The target is a Sulfobacillus sequence annotated as glutamate decarboxylase, possibly a single domain of that protein. The site spans its beta strands, neighbouring loops and C-terminal end.

Target sequence: MWTVVYIAPTKAIAERVQALLEQESFLVTLKIVELDENDRGTIEVQVPEGEAEEATELIAEHLGRLR

Starting antibody Fv: VH: EVQLLESGPELVRLGASVKVSCKASGYTFTDDAMYWVKQSHGKSLEWIGYIDPGNDDTSYNQKFKGKATLTVDKSSSTAFMHLNSLTSEDSAVYYCARGKYDGYGLPTLDYWGQGTSVTVSS VL: DIVMTQAAPSVPVTPGESVSISCRSSKSLTTSDKFLFLYWFLQRPGQSPQLLIYRASNRASGVPDRFSGSGSGTAFTLRISKVEAEDVGVYYCMQSLQLPLTFGGGTKLDVK

This is the structural model for those sequences.
């Protein structure tokens, strides 16, 4: 049961969010919804449903570093 | 209070260049990307591109590659759009808009500048 | 590019009545995870655009609750209940699923 906690505009940003969460022992899946030839688009960052609130808070605390 | 103050109207010659400024205040300039939008007289809106002042990342609508160049000056919290090789089709109102991120990281374009009228004359 | 279509260029309305404004996209703006990449803006006469709705149904700060957004897939609706004189202007939809960002052609709300 995966839940979206962030939607990244590039593959690089999605991977930075993934790395942040995995450092705190979250399970992370990236789901590519749209990407153009320049790796820009819509990439969902997903975690298990039971971890979503905590993951969202961690992302919000580090938002400037993820971009 | 968030404000985006654009530079004043421009009357320019065919083939010339223009630089439109957008001074931001009331928020941390580097937190949100700046979007630029063109509105030709009485017509729909066209996205030109965005620039993220936190990391200087840019993205352009293909229609405006080679036409528009987006830059920022972080020390003055000002975004710039440079248009080159102006033609009559570049006559329009140009808006800057803040891409405030929602809770999922999606841009909202929640505050807009007042618009800069650019008129290209022969 | 995703084409955004607002079929009605204008809609007349009497103050106090309700109205709906339609927007269609050439591609589904709904993900399988139920995210909606659709926005509504109002441009009052002589003013810059103002964000009304993001993610199809979420009102922006300060927007009255008489404005509501709905829809999914390729078809979206902005509803304005009990229209007021200040609601005059042109309403635009926009999508953010795919670059370039694209807007509809606009629907003018003509308040008597």
């Amino acid at each position: 049961m995966w839940t979206v906690v962030y939607i990244a505009p590039t593959k690089a940003i999605a991977e930075r969010v993934q790395a942040l969460l995995e450092q705190e022992s979250f399970l992370v899946t990236l789901k590519i919804v749209e990407l153009d030839e320049n790796d820009r688009g819509t990439i969902e960052v997903q975690v298990p449903e039971g971890e979503a609130e905590e993951a969202t808070e961690l992302i919000a605390e580090h938002l400037g570093r993820l971009r | 209070e968030v404000q985006l103050l654009e530079s004043g109207p421009e009357l320019v010659r065919l083939g010339a260049s223009v630089k439109v400024s957008c001074k931001a205040s009331g928020y941390t300039f580097t937190d949100d990307a700046m979007y630029w939008v063109k509105q030709s007289h009485g017509k729909s809106l066209e996205w030109i591109g965005y620039i993220d002042p936190g990391n200087d990342d840019t993205s352009y609508n293909q229609k405006f590659k080679g036409k528009a160049t987006l830059t920022v000056d972080k020390s003055s919290s000002t975004a710039f759009m440079h248009l080159n090789s102006l033609t009559s089709e570049d006559s329009a109102v140009y808006y800057c808009a803040r891409g405030k991120y929602d809770g999922y990281g999606l841009p909202t374009l929640d505050y807009w500048g007042q618009g800069t009228s650019v008129t290209v004359s022969s | 590019d995703i084409v955004m279509t607002q079929a009605a260029p204008s809609v007349p309305v009497t103050p106090g009545e309700s109205v709906s404004i339609s927007c269609r996209s050439s591609k589904s703006l709904t993900t399988s995870d139920k995210f909606l990449f659709l926005y509504w803006f109002l441009q009052r006469p002589g003013q810059s655009p103002q964000l009304l709705i993001y993610r199809a149904s979420n009102r922006a700060s300060g927007v009255p609750d008489r404005f509501s957004g709905s829809g999914s897939g390729t078809a979206f609706t902005l509803r304005i209940s009990k229209v007021e004189a200040e609601d005059v202007g042109v309403y635009y939809c926009m999508q953010s699923l795919q670059l370039p960002l694209t807007f509809g052609g606009g629907t003018k709300l003509d308040v008597k």

Numbering is sequential along each chain and follows no antibody scheme. All structures and outcomes here come from prediction, and none from measurement.

In the starting model, the heavy chain meets target I7, R40 and R67, while the light chain lies across the strands, from target V4 and I7 to K31, E34 and E44.

## Step 1: CDR-H3 and CDR-L1

The swaps are heavy-chain Y101V/light-chain S32W. The tyrosine rests against target R67, and the serine hydrogen-bonds to target K31. The modelled interface deteriorates sharply, and the starting design stays. The variant cannot be placed reliably, so the cause is uncertain, though tryptophan may be too bulky for the serine's polar site.

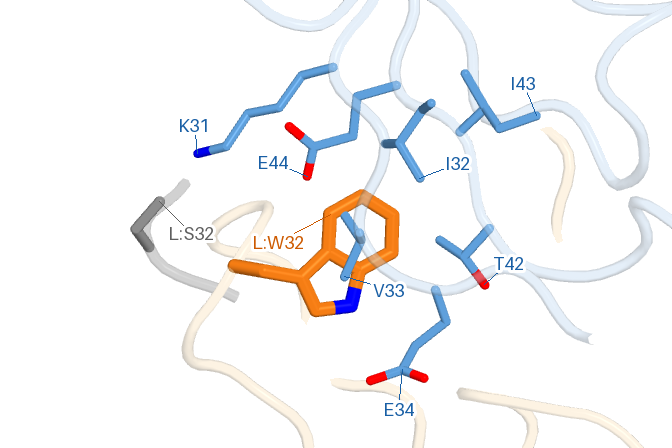
Light-chain S32W, overlaid on the earlier pose, with the old side chain gray, the new one orange and target residues including K31 and E44 blue. Only one of the repeated predictions is pictured each time, with dashes for its possible hydrogen bonds; the text follows the consensus of the predictions, so the two can differ.

## Step 2: CDR-H2 and CDR-L1

Heavy-chain G54L/light-chain S32D replaces a glycine with no stable contact and the same serine beside target K31. The modelled interface improves, and both swaps are carried forward. The leucine lies against target R67, and the aspartate forms a salt bridge with K31. Either the added packing or the charge pairing could be responsible.

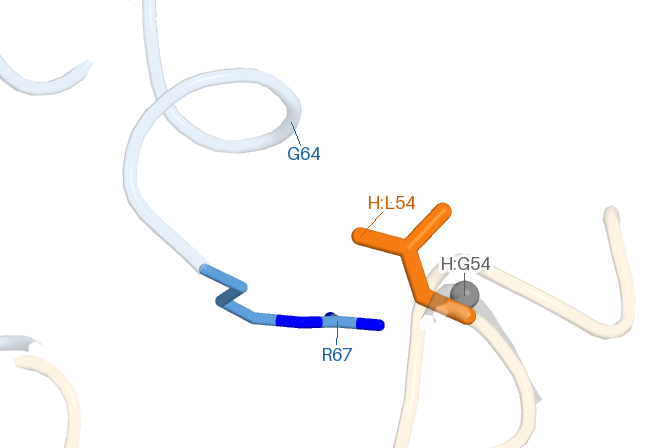
Heavy-chain G54L beside target G64 and R67.

## Step 3: CDR-H3

Heavy-chain Y104R alters a tyrosine that packs against target I7 and shares a backbone hydrogen bond with it. The swap is dropped because the modelled interface deteriorates. No dependable pose emerges, but a flexible, charged arginine probably covers the hydrophobic I7 less well than an aromatic ring.

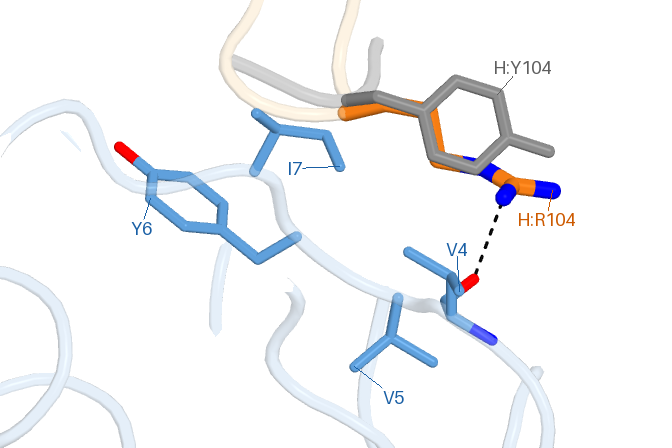
Heavy-chain Y104R along target V4, V5, Y6 and I7.

## Step 4: CDR-L1

Light-chain D33Y/F37W enlarges two side chains. The aspartate forms a salt bridge with target K31, hydrogen-bonds to Q46, and touches V4 and the like-charged E44. The phenylalanine covers target I7 and T42. A large deterioration of the modelled interface follows, and neither swap is kept. The new contacts are unresolved, although crowding against the strands is plausible.

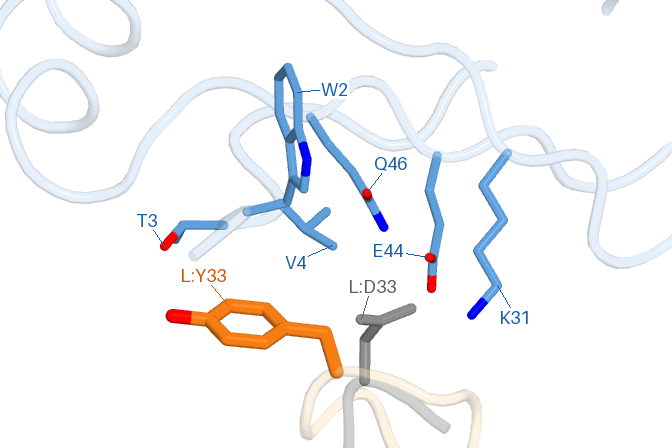
Light-chain D33Y, overlaid on the earlier pose, near target V4, K31, E44 and Q46.

## Step 5: CDR-H3 and CDR-L3

Heavy-chain G103A/G105K comes with light-chain L97I. G103 has no lasting contact, G105 grazes target Y6 and I7, and L97 lies against target E34 and T42, with a backbone hydrogen bond to the latter. The modelled interface deteriorates, leaving the step 2 design in place. Without a trustworthy pose, lost glycine flexibility cannot be separated from the added charge or the altered branching.

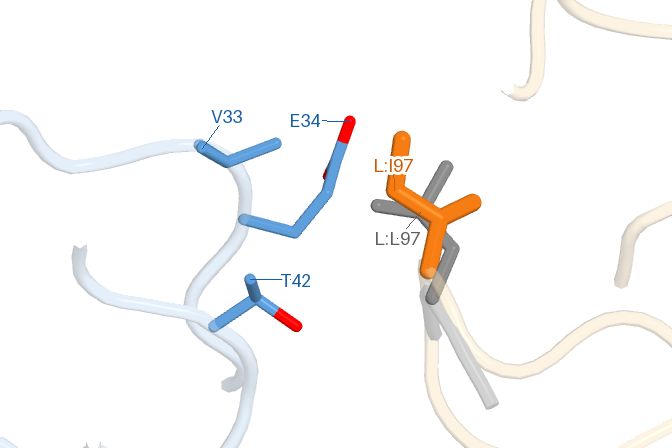
Light-chain L97I near target V33, E34 and T42.

## Step 6: CDR-H2 and CDR-H3

Heavy-chain L54G/G103V removes the leucine on target R67 and replaces a glycine that lacks a steady partner. The modelled interface is essentially unchanged, and the variant is not adopted. Heavy-chain G54 loses the R67 contact, as do heavy-chain T30, D31 and D52, while V103 brushes target V5. The valine may offset these losses, or the leucine may contribute little.

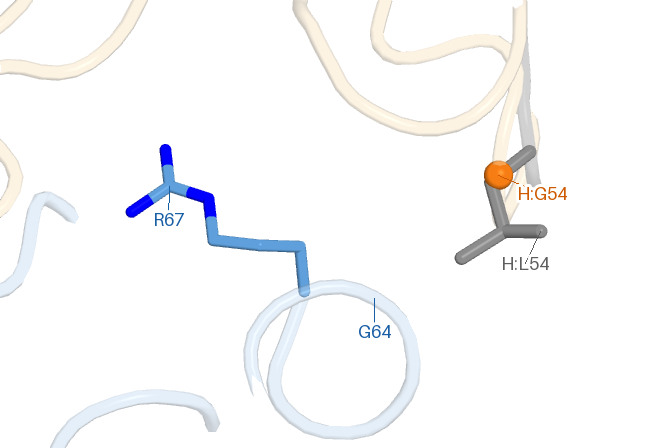
Heavy-chain L54G beside target G64 and R67.

## Step 7: CDR-H3 and CDR-L1

Heavy-chain Y101E/light-chain D33S replaces the tyrosine on target R67 and the aspartate among target V4, K31, E44 and Q46. The modelled interface improves, making this the best design so far. The serine gives up the K31 salt bridge but hydrogen-bonds to E44 and Q46, and the glutamate only skims target Y6. Relief of the repulsion with E44 is a likely contributor, though an acid in the vicinity of R67 may also help.

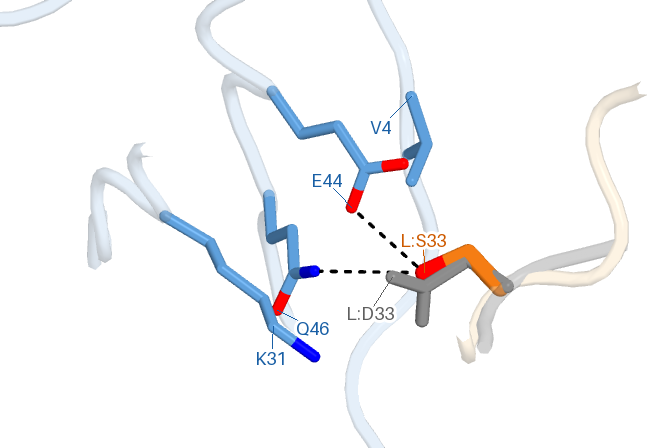
Light-chain D33S among target V4, K31, E44 and Q46.

## Step 8: CDR-L1

Light-chain F35I changes a phenylalanine that sits on target V4 and I7. With this swap alone the modelled interface improves, and it is retained. Isoleucine keeps the I7 contact, while heavy-chain Y104 now reaches V4. Heavy-chain N55 gains a hydrogen bond to the target R67 backbone, and light-chain L97 loses its packing against target T42. The smaller hydrophobic side chain may let neighbouring loops settle more favorably.

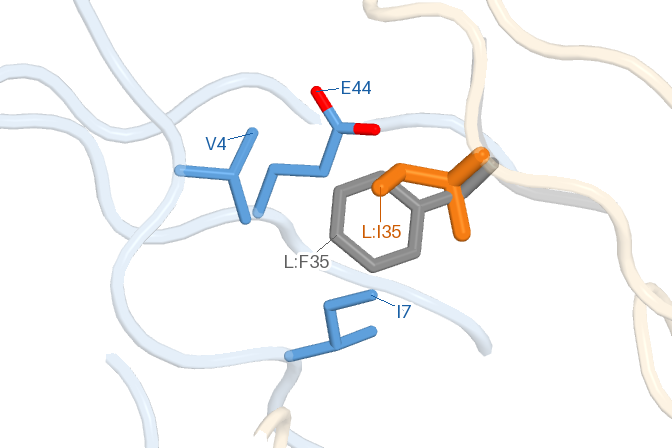
Light-chain F35I near target V4, I7 and E44.

## Step 9: CDR-H2, CDR-H3 and CDR-L3

Heavy-chain T58I/G103I is combined with light-chain L101H. T58 hydrogen-bonds through its backbone to target R40, G103 lightly touches target V5, and L101 has no persistent target contact. All three swaps go forward, as the modelled interface improves. Their own contacts stay the same and do not explain the gain. The effect may be indirect, since light-chain L97 regains its packing against target T42 and light-chain Q98 gains a hydrogen bond to target E34.

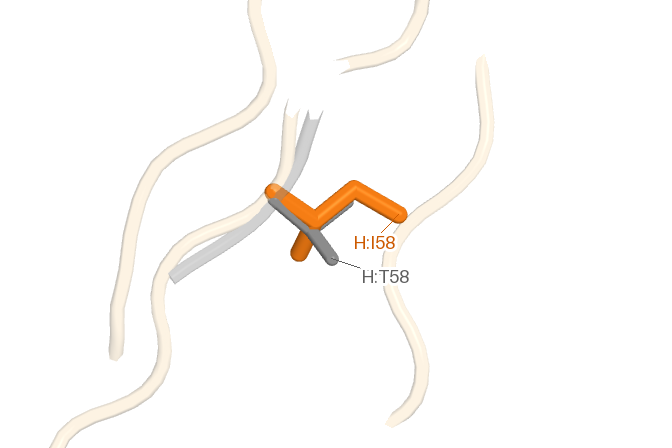
Heavy-chain T58I, with no target residue close enough to draw.

## Step 10: CDR-H2 and CDR-L1

Heavy-chain S59Y accompanies light-chain T31F/S33V. S59 touches target R40, T31 rests on target V33 and hydrogen-bonds to E44, and S33 hydrogen-bonds to target E44 and Q46. The modelled interface deteriorates severely, so the step 9 design stands. The new aromatic residues still contact R40 and V33, but both light-chain positions lose their hydrogen bonds. Light-chain D32 also loses its bridge to target K31 and sits near the like-charged E44. Removing the hydroxyl partners of E44 probably accounts for part of the damage.

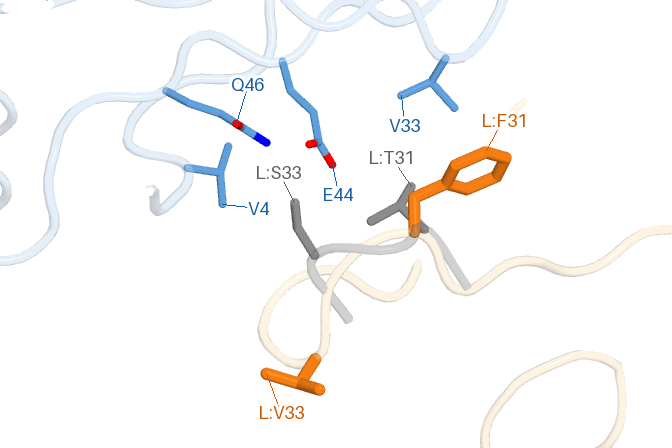
Light-chain T31F/S33V near target V4, V33, E44 and Q46.

## Step 11: The heavy-chain CDRs

In heavy-chain D31H/S59G/E101L, the original aspartate makes a backbone hydrogen bond to target R67, the serine touches target R40, and the glutamate grazes target Y6, L63 and R67. The modelled interface deteriorates greatly, and the swaps are discarded. Histidine preserves the backbone bond, glycine scarcely reaches R40, and leucine just brushes R67. Losing two acids near R67 may be costly, as may the reduced packing at R40.

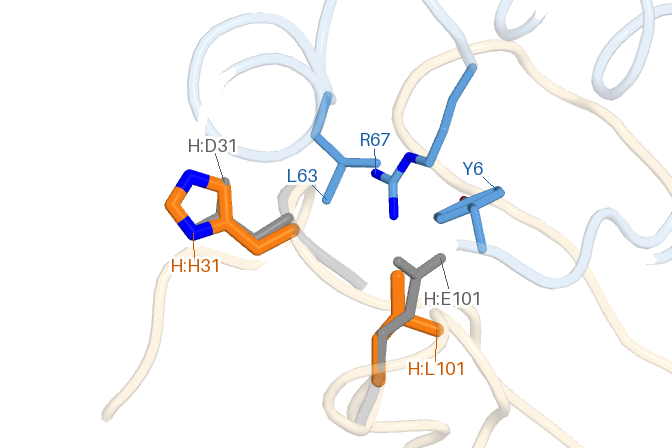
Heavy-chain D31H/E101L near target Y6, L63 and R67.

## Step 12: CDR-H2 and CDR-H3

Heavy-chain D52S/E101R replaces an aspartate salt-bridged to target R67 and the glutamate at the fringe of Y6, L63 and R67. The result is a steep deterioration of the modelled interface, and neither swap survives. The serine makes no stable contact. The arginine hydrogen-bonds to Y6 but lies against R67, positive charge beside positive charge. As in step 11, the pattern suggests that R67 prefers acidic surroundings.

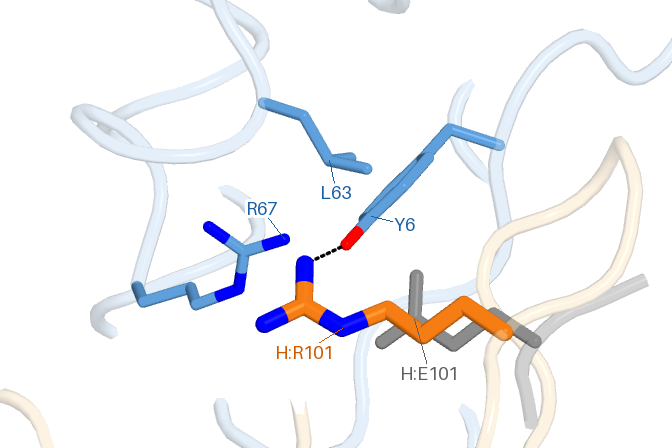
Heavy-chain E101R near target Y6, L63 and R67.

## Step 13: CDR-H1 and CDR-L1

Heavy-chain D32Y joins light-chain T31K/I35F. The aspartate lightly contacts target R67, the threonine engages target V33 and E44, and the isoleucine covers target I7. Against the best design so far, the modelled interface deteriorates sharply, and the variant is set aside. Its placement is too uncertain to assign contacts. Undoing step 8 probably contributes, and the lost acid and hydroxyl may add to the cost.

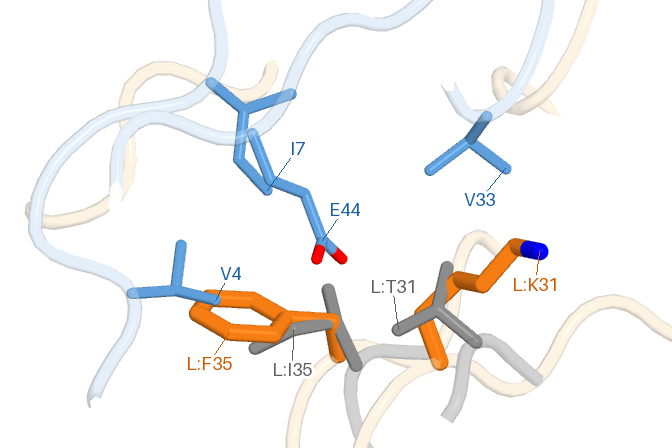
Light-chain T31K/I35F, overlaid on the earlier pose, near target V4, I7, V33 and E44.

## Step 14: CDR-H1 and CDR-L3

Heavy-chain T30W/light-chain L97M changes residues whose backbones hydrogen-bond to target R67 and T42, respectively. The leucine also packs against target E34 and T42. The modelled interface holds level, and the swaps are not taken up. Both backbone bonds persist, with methionine now lying on target V33 and E34. The tolerance may arise because these bonds need no particular side chain.

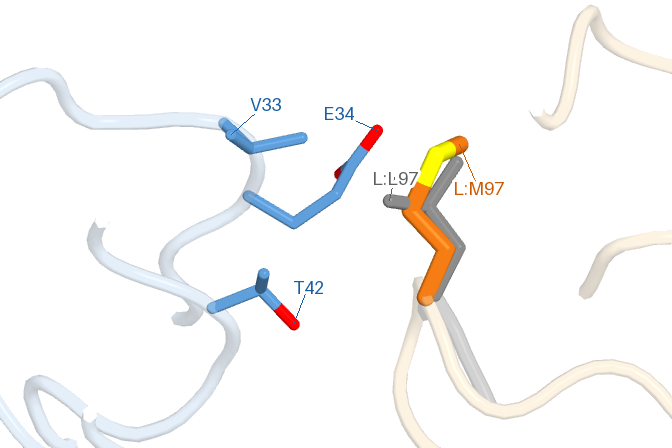
Light-chain L97M near target V33, E34 and T42.

## Step 15: CDR-H2 and CDR-L1

Heavy-chain I58T/light-chain D32S restores two starting residues. The isoleucine's backbone bonds to target R40, and the aspartate pairs with target K31. Little changes in the modelled interface, so the best design so far remains. Threonine keeps the backbone bond, and serine hydrogen-bonds to K31. Unless their effects cancel, neither earlier swap appears essential here.

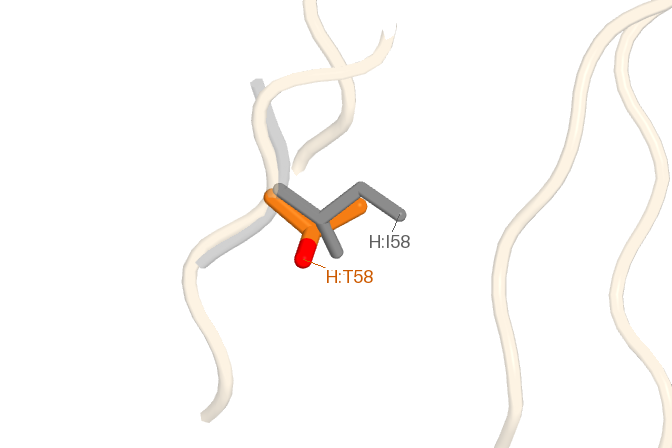
Heavy-chain I58T, with no target residue near enough to show.

## The resulting design

The best design overall comes from step 9, and its confidently predicted interface is far better than the starting one. It carries heavy-chain G54L/T58I/Y101E/G103I and light-chain S32D/D33S/F35I/L101H.

Final sequence: VH: EVQLLESGPELVRLGASVKVSCKASGYTFTDDAMYWVKQSHGKSLEWIGYIDPLNDDISYNQKFKGKATLTVDKSSSTAFMHLNSLTSEDSAVYYCARGKEDIYGLPTLDYWGQGTSVTVSS VL: DIVMTQAAPSVPVTPGESVSISCRSSKSLTTDSKILFLYWFLQRPGQSPQLLIYRASNRASGVPDRFSGSGSGTAFTLRISKVEAEDVGVYYCMQSLQLPHTFGGGTKLDVK

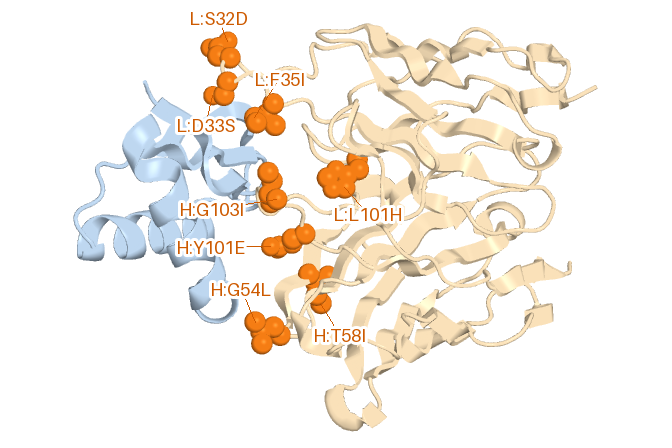
The final complex, with the target pale blue, the binder pale orange and side chains that differ from the start as orange spheres.

The predictions favor hydrophobic cover over target V4 and I7, supplied by heavy-chain Y104 and L106 and light-chain I35 and F37. Single swaps support tyrosine over arginine at heavy-chain 104 and isoleucine over phenylalanine at light-chain 35.

The remaining preferences are inferred from contacts and combined swaps. Small hydroxyl side chains at light-chain 31 and 33 suit target E44 and Q46, and either aspartate or serine at light-chain 32 suits target K31. Target R67 appears to prefer acids, with heavy-chain D52 forming the salt bridge and D31 and E101 nearby. Heavy-chain Y50, D57 and S59 hold target R40, while light-chain K27, L97 and Q98 meet target E34.

The predictions argue against bulky residues at light-chain 31 to 33, removing the hydrogen-bond partners of target E44, and stripping or reversing the negative charge around target R67.